# Nanobody design review: sulfur carrier protein ThiS

Target, bacterial ThiS: MVVQAMKVTINGKEQEVSGIKSVRDLLDHLGLDCSKVAVEVNSCVIKRDEYDQTAISHGDVVEIVRFVGGG

Starting nanobody (residues numbered sequentially along each chain): QVQLQESGGGLVQAGGSLRLSCAASGQTSSIHFMGWFRQAPGKEREFVALIALVDGVTYYADSVQGRFTISRDNAETTVYLQMNSLKPEDTAVYYCAAATRVRADLEAMFAYWGQGTQVTVSS

The two are predicted to dock like this:
């Protein structure tokens, strides 16, 4: 398997990532609890039960919102 | 353009229940999330609950988890907030909100807002 760096825009900020194949991998990389987020990839809202199967590719635009309690 | 109309607010005793409704009209096919926020006097508006319309998955603020339930009417773009075991600290104006996109800032994600409905919980 070849691990390649790829560029992904996350919440408006371009980042270089490697070893990431899926939305689930991206959330784990960012340290986010998948039960406490919603994700949009290239303007498509991703179903929570599809995070493991939804690929992240070079040039993807990802928006992530976190549902955190209290201030 | 999307318009939101809340209903169901009122006065209720602590420990009681209340059900809020929010009906969306206009270009409702573009709505991907609907939810509820609330603002108590002298406090900032805070997230309460939301539902993703793509798969029905729900999200709750910690302060209401287990007591409040958000749901939807699949036939119309209408969401409900069932509020059980109400406490005086739940007293607030409750706002319905709708979002067409995901944004990192939860409140900014919601482009459409209702006028709010008052919920008052007496001890």
């Amino acid at each position: 398997m070849v691990v390649q760096a790829m560029k992904v825009t996350i919440n408006g900020k371009e980042q270089e990532v490697s070893g990431i194949k899926s939305v689930r991998d991206l959330l784990d990389h960012l340290g986010l609890d998948c039960s406490k987020v919603a994700v949009e990839v290239n303007s498509c809202v991703i179903k929570r039960d599809e995070y493991d199967q939804t690929a992240i590719s070079h040039g993807d635009v990802v928006e992530i919102v976190r549902f955190v309690g209290g201030g | 353009q999307v318009q939101l109309q809340e209903s169901g607010g009122g006065l209720v005793q602590a420990g009681g229940s209340l059900r809020l409704s929010c009906a969306a009209s206009g270009q409702t096919s573009s709505i991907h999330f609907m939810g509820w926020f609330r603002q108590a006097p002298g406090k900032e508006r805070e997230f309460v609950a939301l539902i993703a319309l793509v798969d029905g998955v729900t999200y709750y603020a910690d302060s209401v988890q287990g007591r409040f339930t958000i749901s939807r009417d699949n036939a119309e773009t209408t969401v409900y907030l069932q509020m059980n075991s109400l406490k005086p600290e739940d007293t607030a104006v409750y706002y319905c909100a709708a979002a067409t996109r995901v944004r990192a800032d939860l409140e900014a994600m919601f482009a459409y807002w209702g006028q709010g409905t008052q919920v008052t919980v007496s001890s």

Nothing here was measured experimentally; all structures and binding effects are computational predictions.

## Trial 1: G56D and E107L

The G56D/E107L variant was predicted to bind more tightly than the starting design, and it became the baseline. Neither binder position, 56 in CDR2 or 107 in CDR3, touched the target consistently before or after. The contacts therefore did not explain the gain or show which mutation mattered.

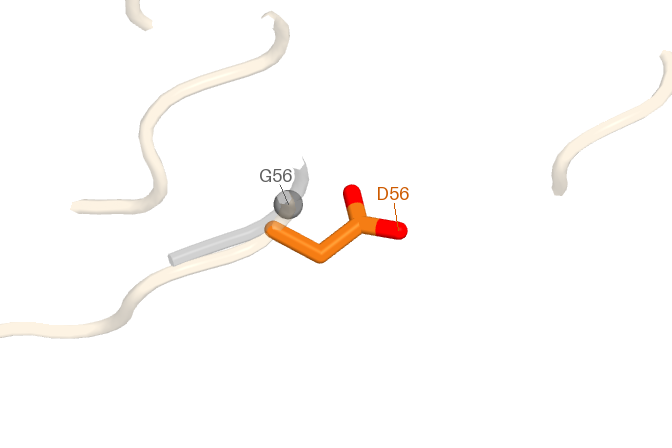
G56D, with no target residue near enough to draw; close-ups show old side chains in gray, new ones in orange and target residues in blue. Here and below, any dashes link polar atoms that lie close in one sampled model; some don't hold up in repeat predictions, and the text doesn't count them.

## Trial 2: Y59E

Y59E in CDR2 left predicted affinity about level with the baseline and was not kept. The tyrosine had rested against target V37 and F67 and hydrogen-bonded to the V37 backbone. Glutamate retained F67 but exchanged V37 for a salt bridge with target R48, while the binder's framework F47 lost touch with F67. The new charge pair may have offset those losses.

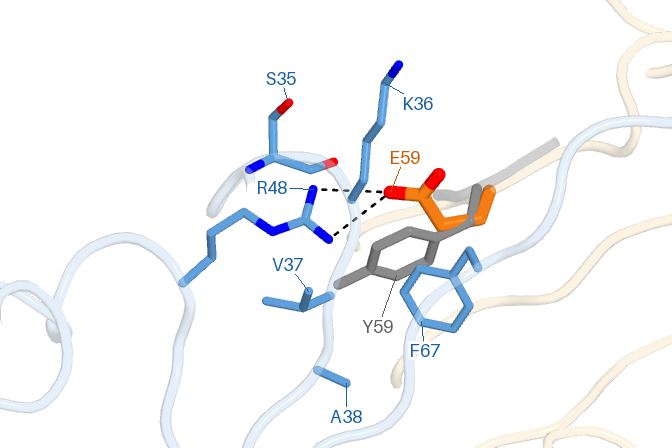
Y59E with target V37, R48 and F67.

## Trial 3: F33M

The computed effect of F33M in CDR1 was roughly neutral, so the baseline stood. Phenylalanine had covered target A38 and V45, whereas the flexible methionine reached F67 instead. Binder D55 gained a salt bridge to target R48, and binder V102 picked up A38. In exchange, binder F47 left target F67, D55 left target K47, and Y59 lost its hydrogen bond to the target V37 backbone. These changes apparently balanced.

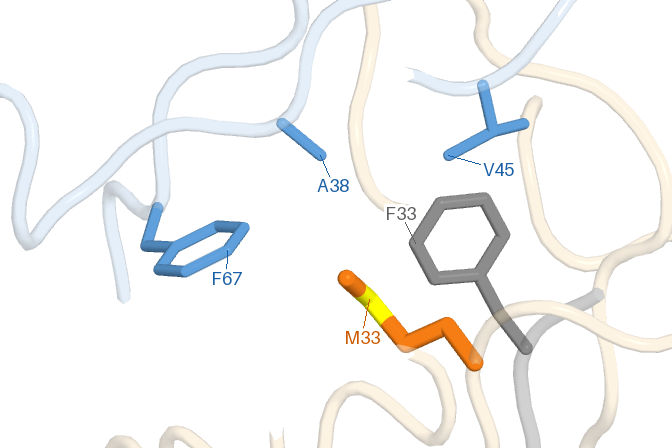
F33M with target A38, V45 and F67.

## Trial 4: L106I

The L106I variant was expected to bind about as well as the baseline and was not adopted. Both isomers lay against target V65 and F67 from CDR3, suggesting that this hydrophobic patch tolerated different branching at the same side-chain size.

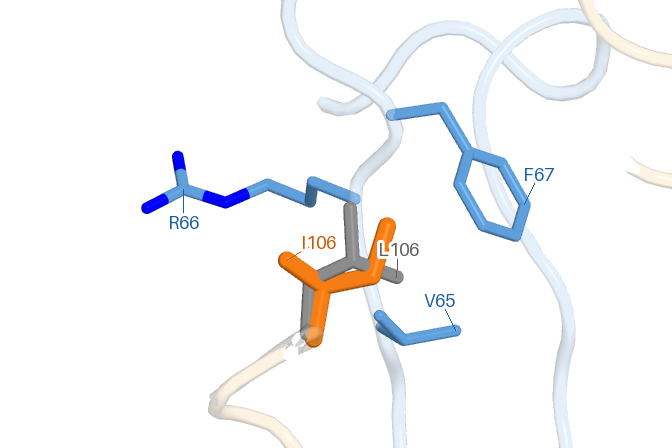
L106I with target V65, R66 and F67.

## Trial 5: H32R and A111K

H32R with A111K made the binder stronger in the predictions, and both entered the baseline. In CDR1, arginine touched target V45 just as histidine had, while position 111 in CDR3 had no lasting contact as either alanine or lysine. Both mutations added positive charge, but no new salt bridge appeared, and the contacts offered no explanation for the improvement.

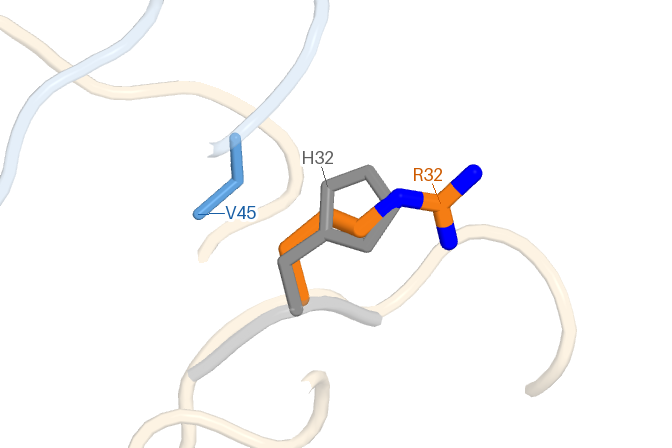
H32R with target V45.

## Trial 6: L50F and L106F

The modelled effect of L50F with L106F was unfavorable, and both were dropped. Position 50 in CDR2 still met target F67, and position 106 still met target V65 and F67, but binder Y59 no longer nestled against target V37. Two larger rings around F67 may have crowded the site, although the trial could not separate their effects.

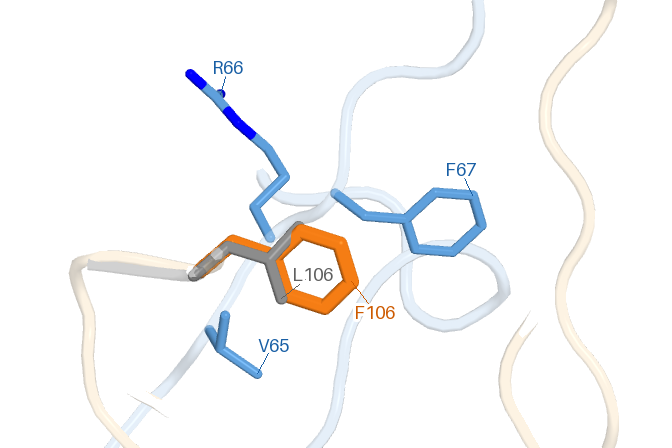
L106F with target V65, R66 and F67.

## Trial 7: F33L and L50Y

The F33L/L50Y variant was predicted to bind far less tightly than the baseline and was discarded. Leucine at 33 lost target A38 and V45 and, unlike methionine earlier, found no steady replacement. Tyrosine at 50 still touched target F67, but the nanobody shifted, and its Y59 lost both side-chain contact and the backbone hydrogen bond with target V37. Lost coverage at 33, excess bulk at 50, or both could have been responsible.

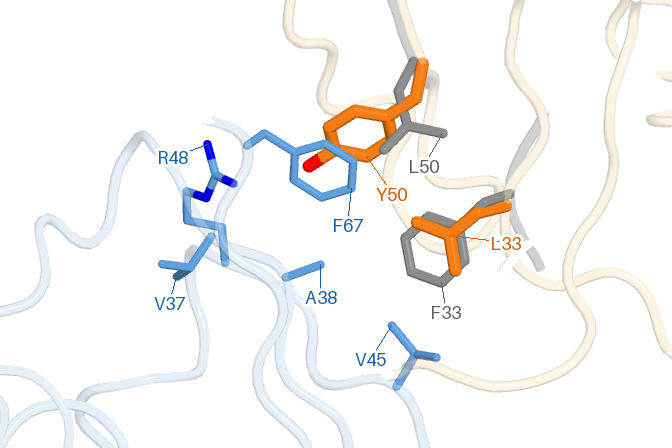
L50Y and F33L with target V37, A38, V45 and F67.

## Trial 8: Y59L and L106F

Y59L with L106F weakened predicted binding, leaving the baseline in place. Leucine at 59 kept target F67 but gave up V37, without the compensating salt bridge that glutamate had made. F106 added target V68 to V65 and F67, and binder V102 gained target A38, while binder F47 lost F67. L106F had now appeared in two weaker pairs, which made it suspect without isolating it.

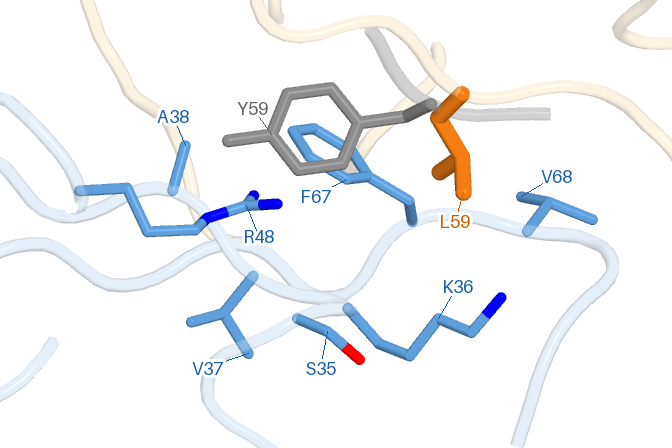
Y59L with target V37, R48, F67 and V68.

## Trial 9: L50V

The computed effect of L50V was favorable, and the mutation joined the baseline. Valine touched target F67 as leucine had, and the only other change was that the binder's framework D62 lost contact with target G69. No added contact accounted for the gain. Given the poorer results with aromatic residues at 50, a smaller side chain plausibly let F67 settle more comfortably against the binder.

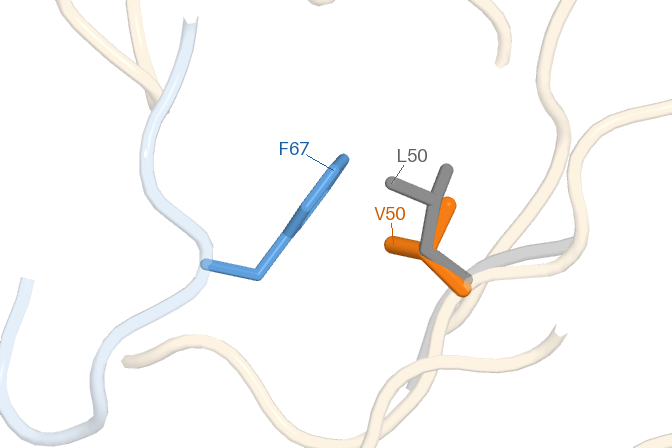
L50V with target F67.

## Trial 10: R32K and V50L

The R32K/V50L variant was expected to bind less tightly than the baseline and was set aside. K32 still touched target V45 and L50 still touched target F67, but binder R101 in CDR3 no longer lay along target E40. Undoing the helpful L50V could have been enough to cause the decline, so this said little about lysine at 32.

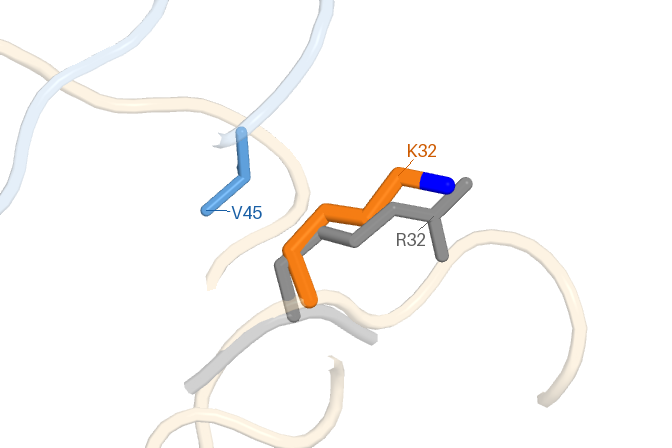
R32K with target V45.

## Trial 11: V50Y and D55Q

V50Y with D55Q made the binder far weaker in the predictions, and neither was retained. In the baseline, V50 had met target F67, while D55 in CDR2 had touched target K47 and hydrogen-bonded to the target R48 backbone. The variant could not be placed reliably on the target, so its contacts were unknown. Crowding by tyrosine and loss of a negative charge beside two basic residues were both plausible causes.

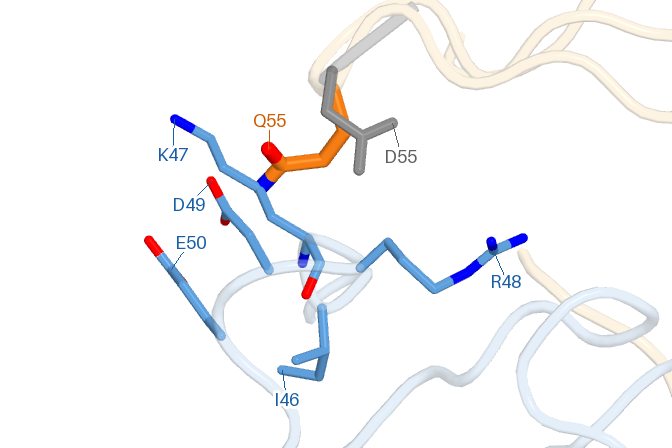
D55Q, with the variant laid onto the baseline pose, beside target K47, R48 and D49.

## Trial 12: V102N and L106V

The modelled effect of V102N with L106V, both in CDR3, was strongly unfavorable, and the baseline held. V102 had touched target E40, E63, I64 and V65, with its backbone hydrogen-bonded to E40. Asparagine kept that bond and added hydrogen bonds to the target backbone at A38 and E63, but lost the hydrophobic I64 and V65. V106 still reached target V65 and F67. The new polar bonds probably failed to repay the lost nonpolar contact, though the shorter side chain at 106 may have contributed.

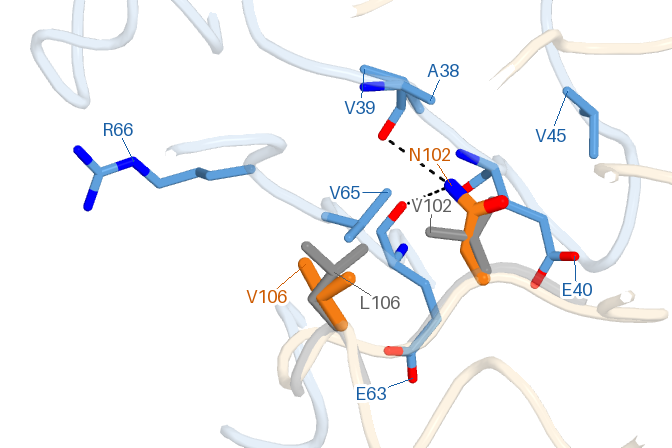
V102N and L106V with target A38, E40, E63 and V65.

## Trial 13: V50L and A104S

The V50L/A104S variant was predicted to bind less tightly than the baseline and was not carried forward. L50 stayed on target F67, and serine at 104 in CDR3 touched target N11 as alanine had, with no hydrogen bond from its hydroxyl. Binder Y59 lost contact with target K36. This second decline with leucine restored at 50 fitted a preference for valine and left the effect of A104S unresolved.

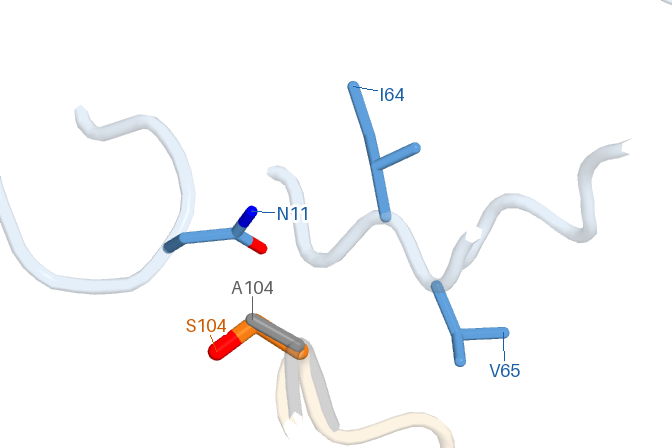
A104S with target N11, I64 and V65.

## Trial 14: D55N

D55N alone sharply reduced predicted affinity and was rejected. Asparagine still touched target K47 but lost the hydrogen bond to the target R48 backbone. The losses spread: binder V54 left target K47, V57 left target R48, and R101 no longer lay along target E40. Because asparagine is nearly the same size as aspartate, the carboxylate itself seemed important, probably as a strong hydrogen-bond acceptor holding CDR2 against this positively charged patch.

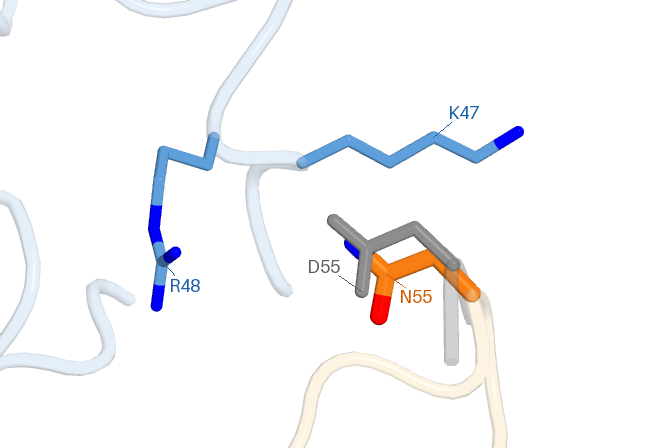
D55N with target K47 and R48.

## Trial 15: V54A and D55T

The computed effect of V54A with D55T was strongly unfavorable, so both were discarded. Alanine at 54 in CDR2 no longer held the contact that valine had made with target K47. Threonine at 55 touched K47 but, like asparagine, lacked the bond to the target R48 backbone. Binder R32, V57 and R101 also lost close contact with target V45, R48 and E40, respectively. The resemblance to D55N suggested that losing aspartate could explain much of the decline, leaving the cost of V54A unknown.

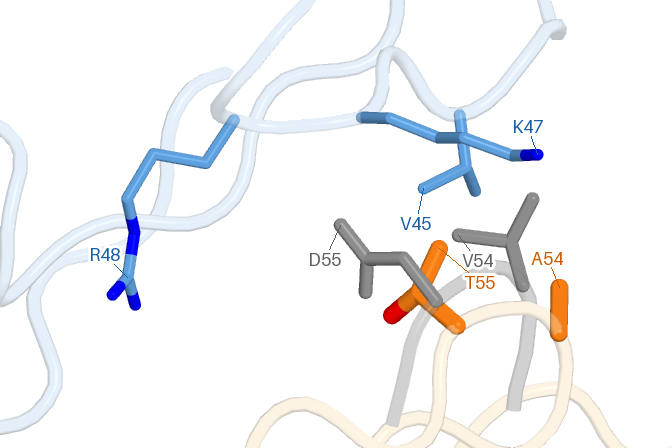
D55T and V54A with target V45, K47 and R48.

## Trial 16: Y59W and A104N

The Y59W/A104N variant was expected to bind about as well as the baseline, which remained unchanged. By this stage, binder Y59 touched target K36, V37 and F67 and hydrogen-bonded to R48 and the V37 backbone. Tryptophan gave up the R48 bond but kept the rest, adding contact with target A38 and a hydrogen bond to the target S35 backbone. N104 touched target N11 as alanine had. Both positions appeared tolerant, although opposing effects could have cancelled.

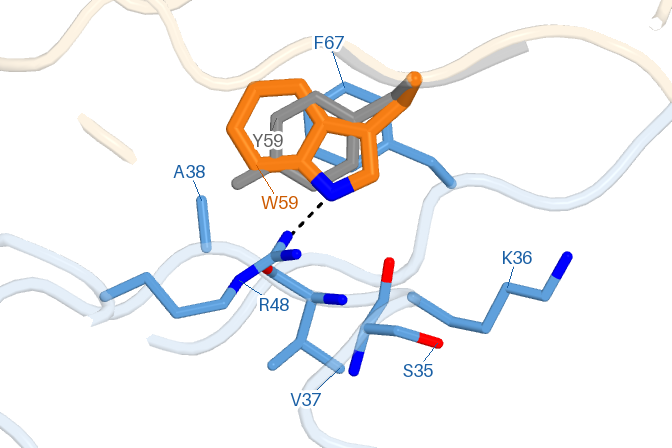
Y59W with target S35, K36, V37, A38, R48 and F67.

## The resulting design

The best design was the trial 9 baseline, carrying H32R, L50V, G56D, E107L and A111K. It was predicted to bind far more tightly than the starting nanobody, with a confidently modelled interface.

Final sequence: QVQLQESGGGLVQAGGSLRLSCAASGQTSSIRFMGWFRQAPGKEREFVAVIALVDDVTYYADSVQGRFTISRDNAETTVYLQMNSLKPEDTAVYYCAAATRVRADLLAMFKYWGQGTQVTVSS

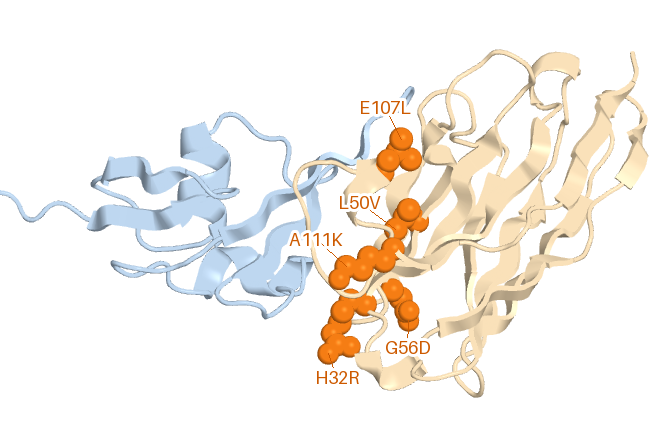
The final complex, with the target in pale blue, the binder in pale orange and side chains that differ from the start as orange spheres.

## What the predictions favored on ThiS

The predictions favored hydrophobic cover for target V65 and F67 without crowding. Binder F33, F47, V50, Y59 and L106 surrounded F67, while V102, L106 and M109 covered V65. Valine was preferred over leucine at 50, and leucine and isoleucine were comparable at 106. Every variant with an aromatic residue at either position fared worse, though each carried a second mutation. A nonpolar residue also looked preferable at 102, beside target I64 and V65.

The clearest polar preference was for aspartate at binder position 55, against target K47 and the R48 backbone and flanked by binder V54 and V57. Every variant with a neutral replacement was predicted to be far weaker. Target E40 was held by a salt bridge from binder R101 and a backbone hydrogen bond from V102, and target K36 paired with binder D62, though neither salt bridge was tested directly.

There was more latitude at binder position 59, where glutamate and tryptophan each offered alternative polar contacts, and at 33, where methionine matched phenylalanine. Leucine at either position appeared only in weaker pairs. R32, D56, L107 and K111 were favored as the pairs in which they arrived, for reasons the contacts did not reveal. Overall, the predictions argued for keeping D55 and a compact residue at 50, and against adding bulk around target F67 from 50 or 106 or trading hydrophobic contact at 102 for hydrogen bonds.